# A minibinder against a DUF995 domain-containing protein

The starting design is an 80-residue minibinder that lays a helix and two strands against its target, a DUF995 domain-containing protein from Hyphomicrobiales. All structures and binding effects described here come from computation, and none has been measured.

Target sequence: MTILTKDMLAIIMIGTTHVVDMGGKSAFVHYETADRAHMLLPDGTRFHGLWTLQDDGYKVEWQDGPTGSWKLDHAPGAIDYVDATGIVRGRISRIDFGDPESLAA

Starting binder sequence: MDEIEAVERGDPSLALRKGVNILRKRMGLSNRGRPYLLEEGEDELKLILIVDGEEEDEIVEFIIKIIDEGTFKFTLKRLK

Predicted structure:
Amino acid sequence: MTILTKDMLAIIMIGTTHVVDMGGKSAFVHYETADRAHMLLPDGTRFHGLWTLQDDGYKVEWQDGPTGSWKLDHAPGAIDYVDATGIVRGRISRIDFGDPESLAA
Amino acid sequence: MDEIEAVERGDPSLALRKGVNILRKRMGLSNRGRPYLLEEGEDELKLILIVDGEEEDEIVEFIIKIIDEGTFKFTLKRLK
Repeated sequence: MTILTKDMLAIIMIGTTHVVDMGGKSAFVHYETADRAHMLLPDGTRFHGLWTLQDDGYKVEWQDGPTGSWKLDHAPGAIDYVDATGIVRGRISRIDFGDPESLAA
Repeated sequence: MDEIEAVERGDPSLALRKGVNILRKRMGLSNRGRPYLLEEGEDELKLILIVDGEEEDEIVEFIIKIIDEGTFKFTLKRLK
């Protein structure tokens, strides 16, 4: 069980799309650049915002949405999204390079 | 092609992303996958990824050696 640090986060986030399982439903988060991100929630709601890598996590500021700080917790075969209060909010089921869901469009 | 390498210099976020992308494209890997193992060492990052293939999934290993504070050596190896 290991909180991922800035260098590993850069590798698995920048330019990728995370498919995140949230209680049996999927959200999609695309980290378009080192500072722009996009999200599609299971109910179809979309967010666009800015994000910033930190030493062992990242901060996201969604336009017209929440601001949050996150960490990614890794064990073999698993990466969990952990919120600022230490609660696991989702698990990555897939990491795709690029933007297959066209979230930045 | 079972093993390839590259060297990239620059800001860690940009150099790390570039090196991984160059090797992934050079080996012809699918964009779709999932991470299996991510390890962070003192001078080394290791990623074992499961990547979609045409007939079966492929397992690949990235080893990224931190040569100095702006130089990274990438090795990508197909394990399966």

The binder's second strand and the loop before it run along the target, with binder N31, G33 and Y36 forming main-chain hydrogen bonds to target F97, I95 and G77, respectively. Further along, binder L38 nestles among target L4, M8, I12, H74 and I79, and binder E40 hydrogen-bonds to target T5. From the binder's first helix, L16 meets target D7 and I11, R17 meets target I14, and V20 and R24 lie against target F97. The third strand adds binder L45 and L47, both beside target M8.

Each step makes one mutation in the template, meaning the best design up to that point. Mutations are always in the binder.

## The first helix and target D7

Computationally, the binder carrying P12R binds far more favorably than the starting design. The proline only grazes target D7, whereas the arginine lies against it and forms a salt bridge. A long, positively charged side chain suits this acidic neighbor, which probably explains much of the gain. Along the same helix, binder R17 picks up a hydrogen bond to the backbone of target I14, and binder V20 comes against target I11. P12R is carried forward.

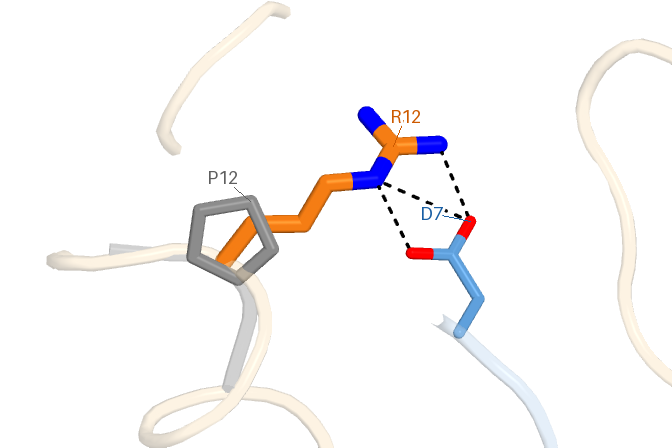
P12R beside target D7, with the old side chain in gray, the new one in orange and the target residue in blue. Throughout, dashed lines are the polar contacts of just the one model drawn; the discussion ignores those that don't recur across predictions.

## Around target I95 and F97

In terms of binding the target, G33V is predicted to make the binder superior to the template. Glycine offers only its main-chain hydrogen bond to target I95. Valine keeps that bond and adds nonpolar contact with target I95 and F97, although binder R32 loses touch with target D96. The benefit plausibly comes from covering these hydrophobic side chains, and from valine's natural preference for strands. The template now carries P12R and G33V.

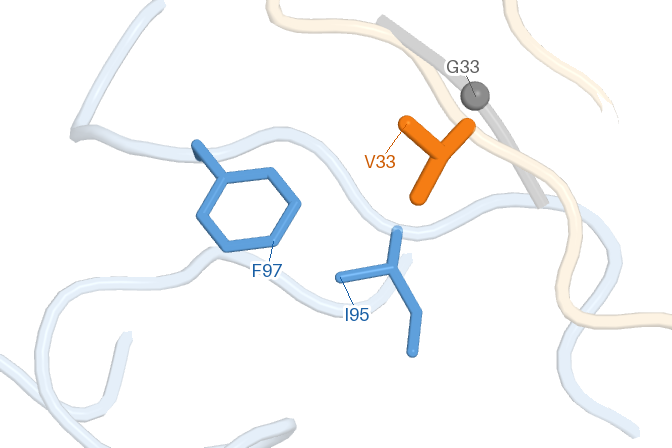
G33V with target I95 and F97.

Following N31Y, modelled binding is essentially unaltered. The tyrosine preserves this loop position's backbone hydrogen bond and contact with target F97, and extends to target D96 and P100. Binder R34 also settles against target R94, but binder V33 loses its packing with target I95. The gains and the loss may offset each other, and the template keeps its asparagine.

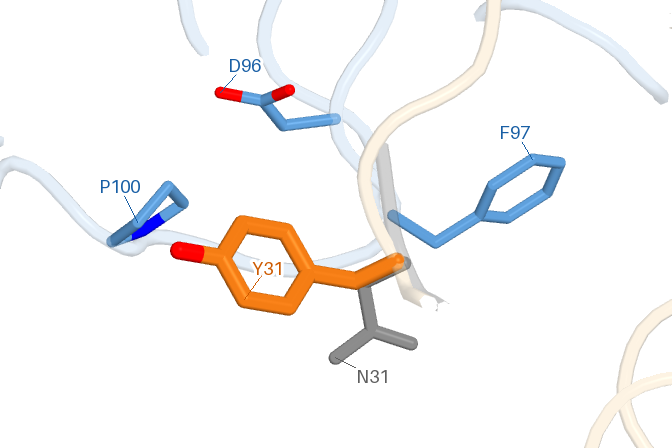
N31Y with target D96, F97 and P100.

The predicted binding outlook for R24A is neutral. Alanine at this helical position still touches target F97, as arginine does. Nearby, binder V20 gains contact with target F97, and binder R17 hydrogen-bonds to the backbone of target I11. Neither the length nor the charge of residue 24 appears necessary, and the mutation is not adopted.

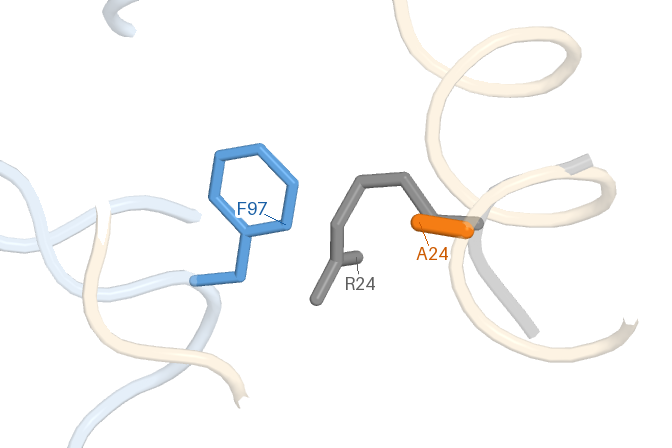
R24A beside target F97.

## Along the second strand and first helix

The binder carrying E39I is computed to bind comparably to the template. Glutamate at this strand position only brushes target M8, and isoleucine does no more. Small additions elsewhere, binder R34 against target R94 and binder L37 against target P76, bring no evident advantage. A hydrophobic side chain presumably has little to offer where it covers so little of the target, and E39 stays.

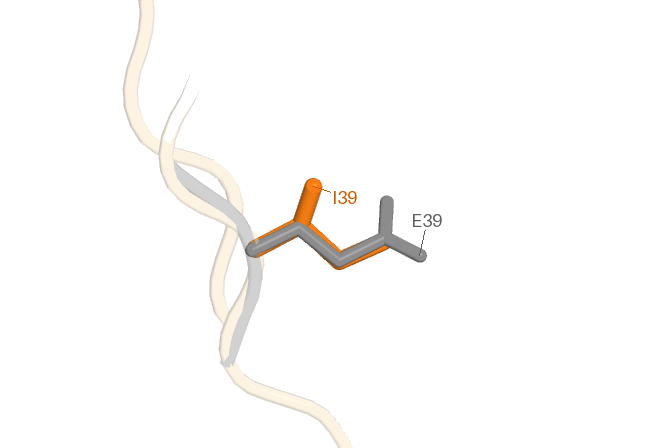
E39I, with no target residue near enough to be drawn.

As a partner for the target, the V20A variant is predicted to be far inferior to the template. Valine reaches from the first helix to target I11, while alanine has no stable contact with the target. New contacts from binder L38 to target I79 and from binder I64 to target I11 do not make up the difference. Removing two methyl groups probably leaves a gap in the hydrophobic interface. The valine is retained.

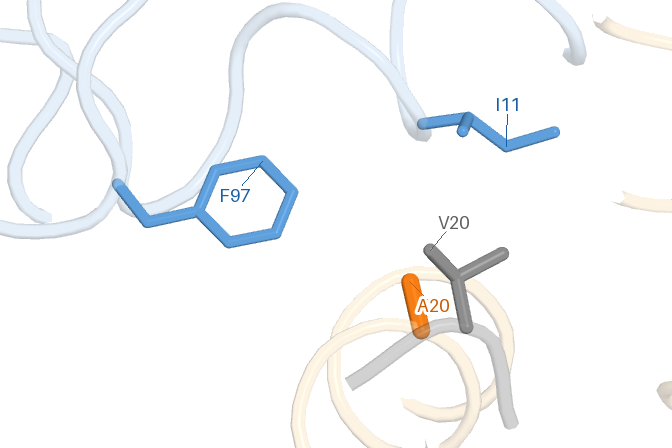
V20A with target I11 and F97.

After R34Q, predicted binding stays about the same. The arginine, on the second strand, makes only glancing contact with target S93 and R94, and glutamine just skims target S93. Removing a positive charge near a target arginine could in principle relieve repulsion, but these side chains seem too loosely engaged for it to matter. The template is unchanged.

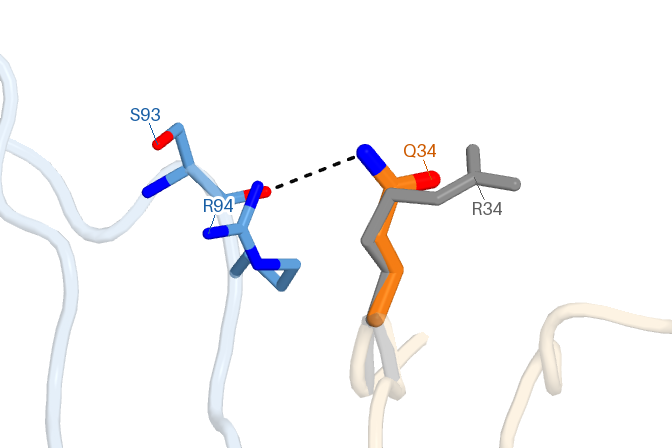
R34Q with target S93 and R94.

## The helix and loop beside target F97 and I14

For R24I, the computed effect on binding is neutral. Isoleucine takes over the arginine's contact with target F97. As with alanine here, binder V20 gains contact with that ring and binder R17 bonds to the backbone of target I11. Long and charged, small, and branched side chains thus perform alike, which suggests a permissive position. R24 remains.

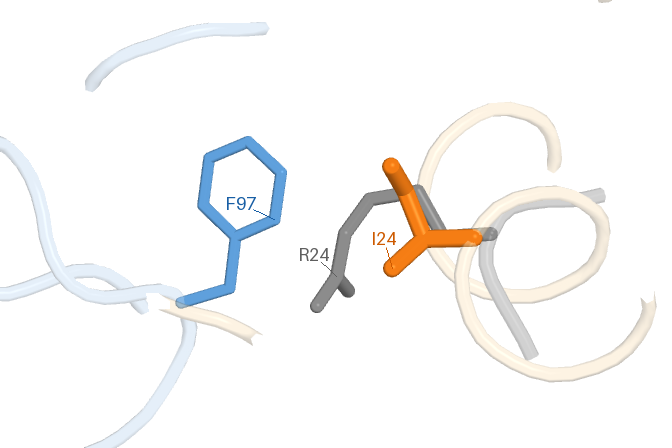
R24I beside target F97.

Computationally, the binder carrying N31M binds about as well as the template. Methionine behaves much like tyrosine, keeping the asparagine's interactions with target F97 and reaching target D96 and P100, while binder V33 again gives up its packing with target I95. Both larger side chains appear to redistribute contact without net benefit, so this step is also set aside.

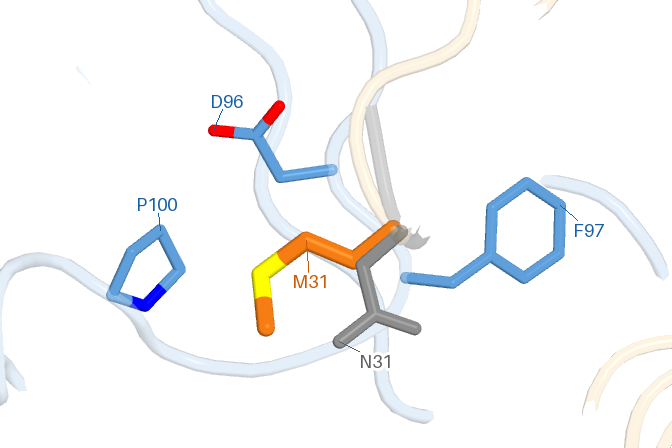
N31M with target D96, F97 and P100.

R17M is expected to leave the binder on par with the template. Both side chains rest against target I14. Methionine resembles the nonpolar stem of arginine, so the result suggests that this helical position works through its stem and has little need of a charged tip. The template keeps R17.

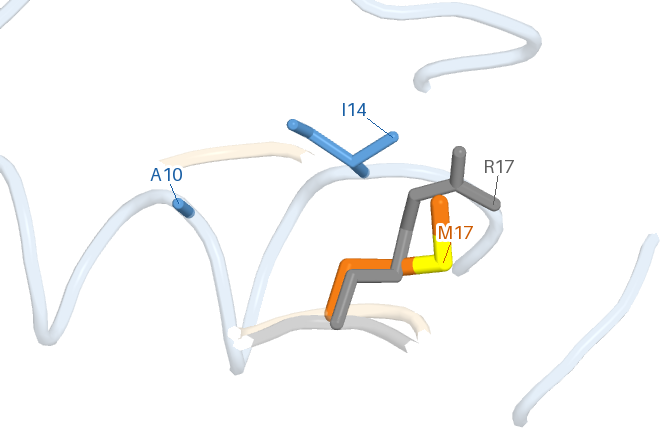
R17M with target A10 and I14.

## Around the target's N-terminal loop and helix

Following E40Q, binding is predicted to be much as before. Glutamate hydrogen-bonds to both the side chain and backbone of target T5 and touches target M8. Glutamine keeps these interactions, adds a hydrogen bond to the backbone of target I3 and contacts target L4. Elsewhere, binder R34 meets target R94, while binder L38 parts from target I12. The added bond may simply replace one made with water, and the mutation is not kept.

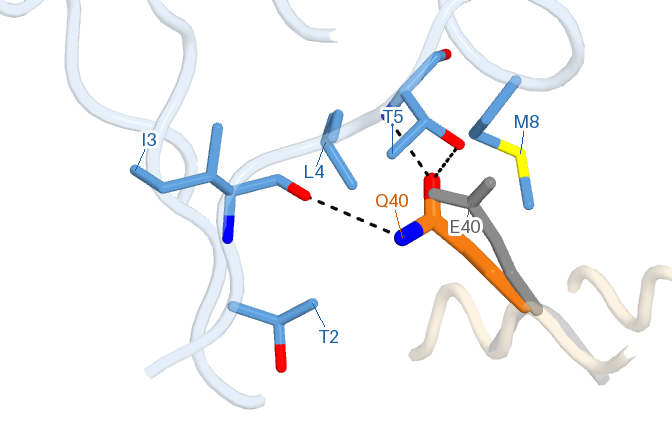
E40Q with target T2, I3, L4, T5 and M8.

The predicted binding outlook for R12V is negative. Valine cannot form the salt bridge to target D7 and, like the original proline, scarcely reaches it. Binder V20 also shifts from target I11 to F97, while binder I64 comes against target I11. The result supports the inference that arginine contributes through its reach and charge, beyond merely replacing a proline. R12 stays in the template.

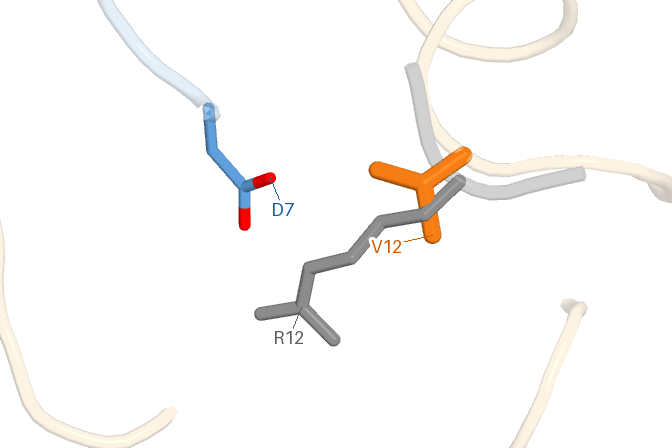
R12V beside target D7.

The binder carrying L47F is computed to bind less favorably than the template. Phenylalanine on the third strand meets target M8 and I11, just as leucine does, and binder L38 gains contact with target I79. These contacts do not explain the decline. One possibility is that the larger, rigid ring fits poorly in a space that suits leucine, which is retained.

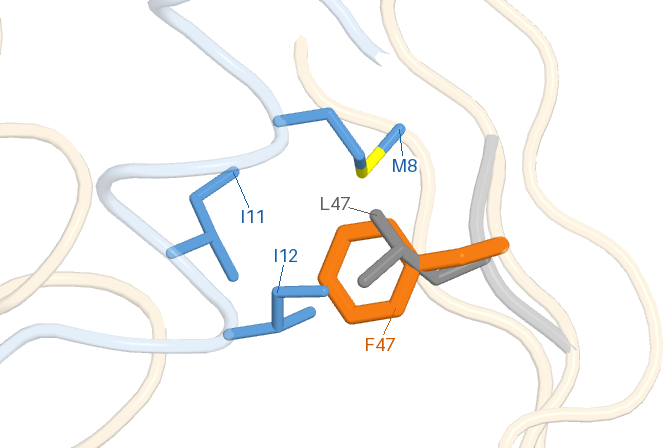
L47F with target M8, I11 and I12.

In terms of predicted binding, E39D puts the binder level with the template. The shorter acid still only grazes target M8, and binder L38 gains contact with target I79. Taken with the isoleucine step, this suggests that position 39 has little part in recognition. The template is left as it is.

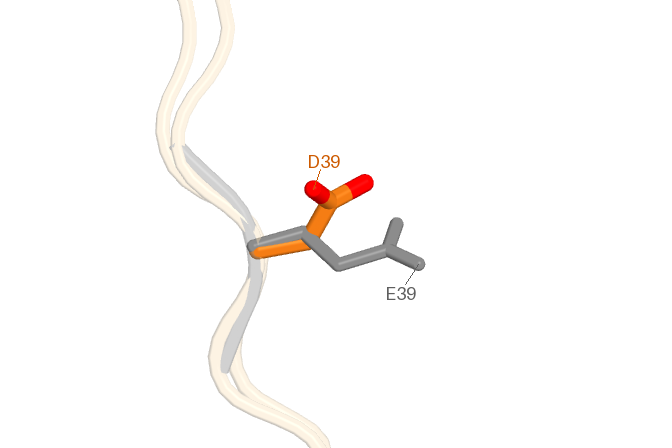
E39D, with no target residue close enough to appear.

With E40K, modelled binding is about unchanged. Lysine reverses the charge and gives up the glutamate's hydrogen bonds to target T5 and its contact with target M8, leaving only a faint touch on that threonine. Those bonds apparently contribute little overall, as is common for polar groups that water can satisfy equally well. The lysine is not carried forward.

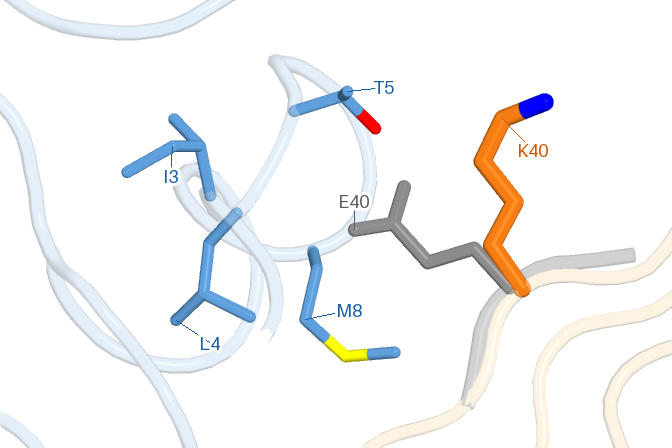
E40K with target I3, L4, T5 and M8.

For E40D, the computed binding outlook is neutral. Aspartate keeps a hydrogen bond to the side chain of target T5 but loses the bond to its backbone, along with the packing against target T5 and M8. Position 40 therefore seems tolerant of changes in length as well as charge, and the glutamate stays.

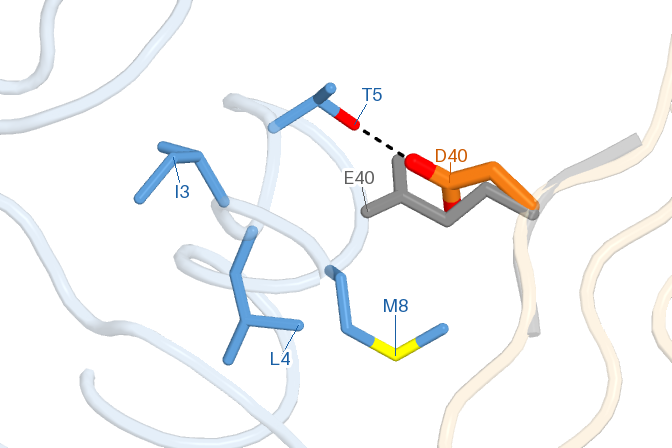
E40D with target I3, L4, T5 and M8.

Computationally, the binder carrying S13V binds comparably to the template. Serine in the first helix lightly brushes target K6, A10 and L53. Valine makes firmer contact with target A10, and binder L38 gains contact with target I79. An alanine offers little surface to bury, which may be why no advantage appears. The serine is kept.

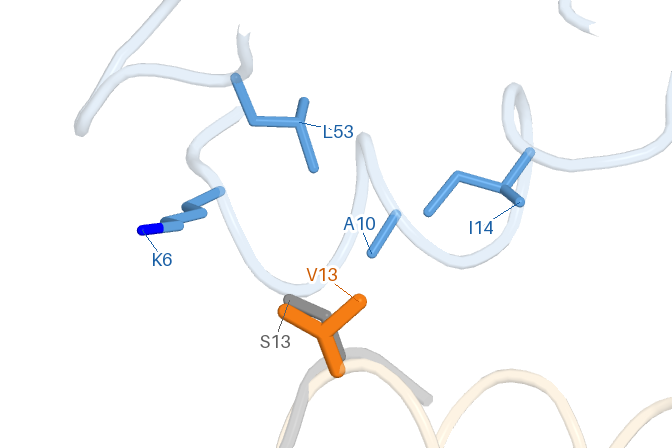
S13V with target K6, A10, I14 and L53.

## The interface as a whole

The best design in the series carries P12R and G33V. It is predicted to bind far better than the starting design, and its interface is modelled with confidence.

Final binder sequence: MDEIEAVERGDRSLALRKGVNILRKRMGLSNRVRPYLLEEGEDELKLILIVDGEEEDEIVEFIIKIIDEGTFKFTLKRLK

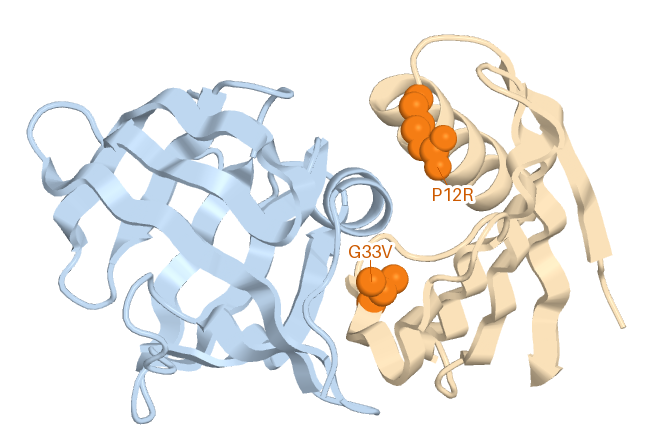
The whole final complex, with the target in pale blue, the binder in pale orange and the side chains introduced by P12R and G33V as orange spheres.

The predictions favor a binder that combines backbone pairing with well-fitted hydrophobic side chains and a charged partner for target D7. That means arginine at binder position 12 for the salt bridge, valine at 20 to reach target I11, valine at 33 to cover target I95 and F97, and leucine at 47 against target M8 and I11. The modelled interface also rests on main-chain hydrogen bonds from binder positions 31, 33, 36 and 38, and on nonpolar contacts from binder L16, P35, Y36, L38 and L45, though no step tests those five side chains.

Binder positions 13, 17, 24, 31, 34, 39 and 40 accept the substitutions tried with little predicted effect, even where contacts or hydrogen bonds come and go. What the predictions disfavor is a short, uncharged residue at 12, a bare glycine at 33, trimming position 20 to alanine, or enlarging position 47 to phenylalanine.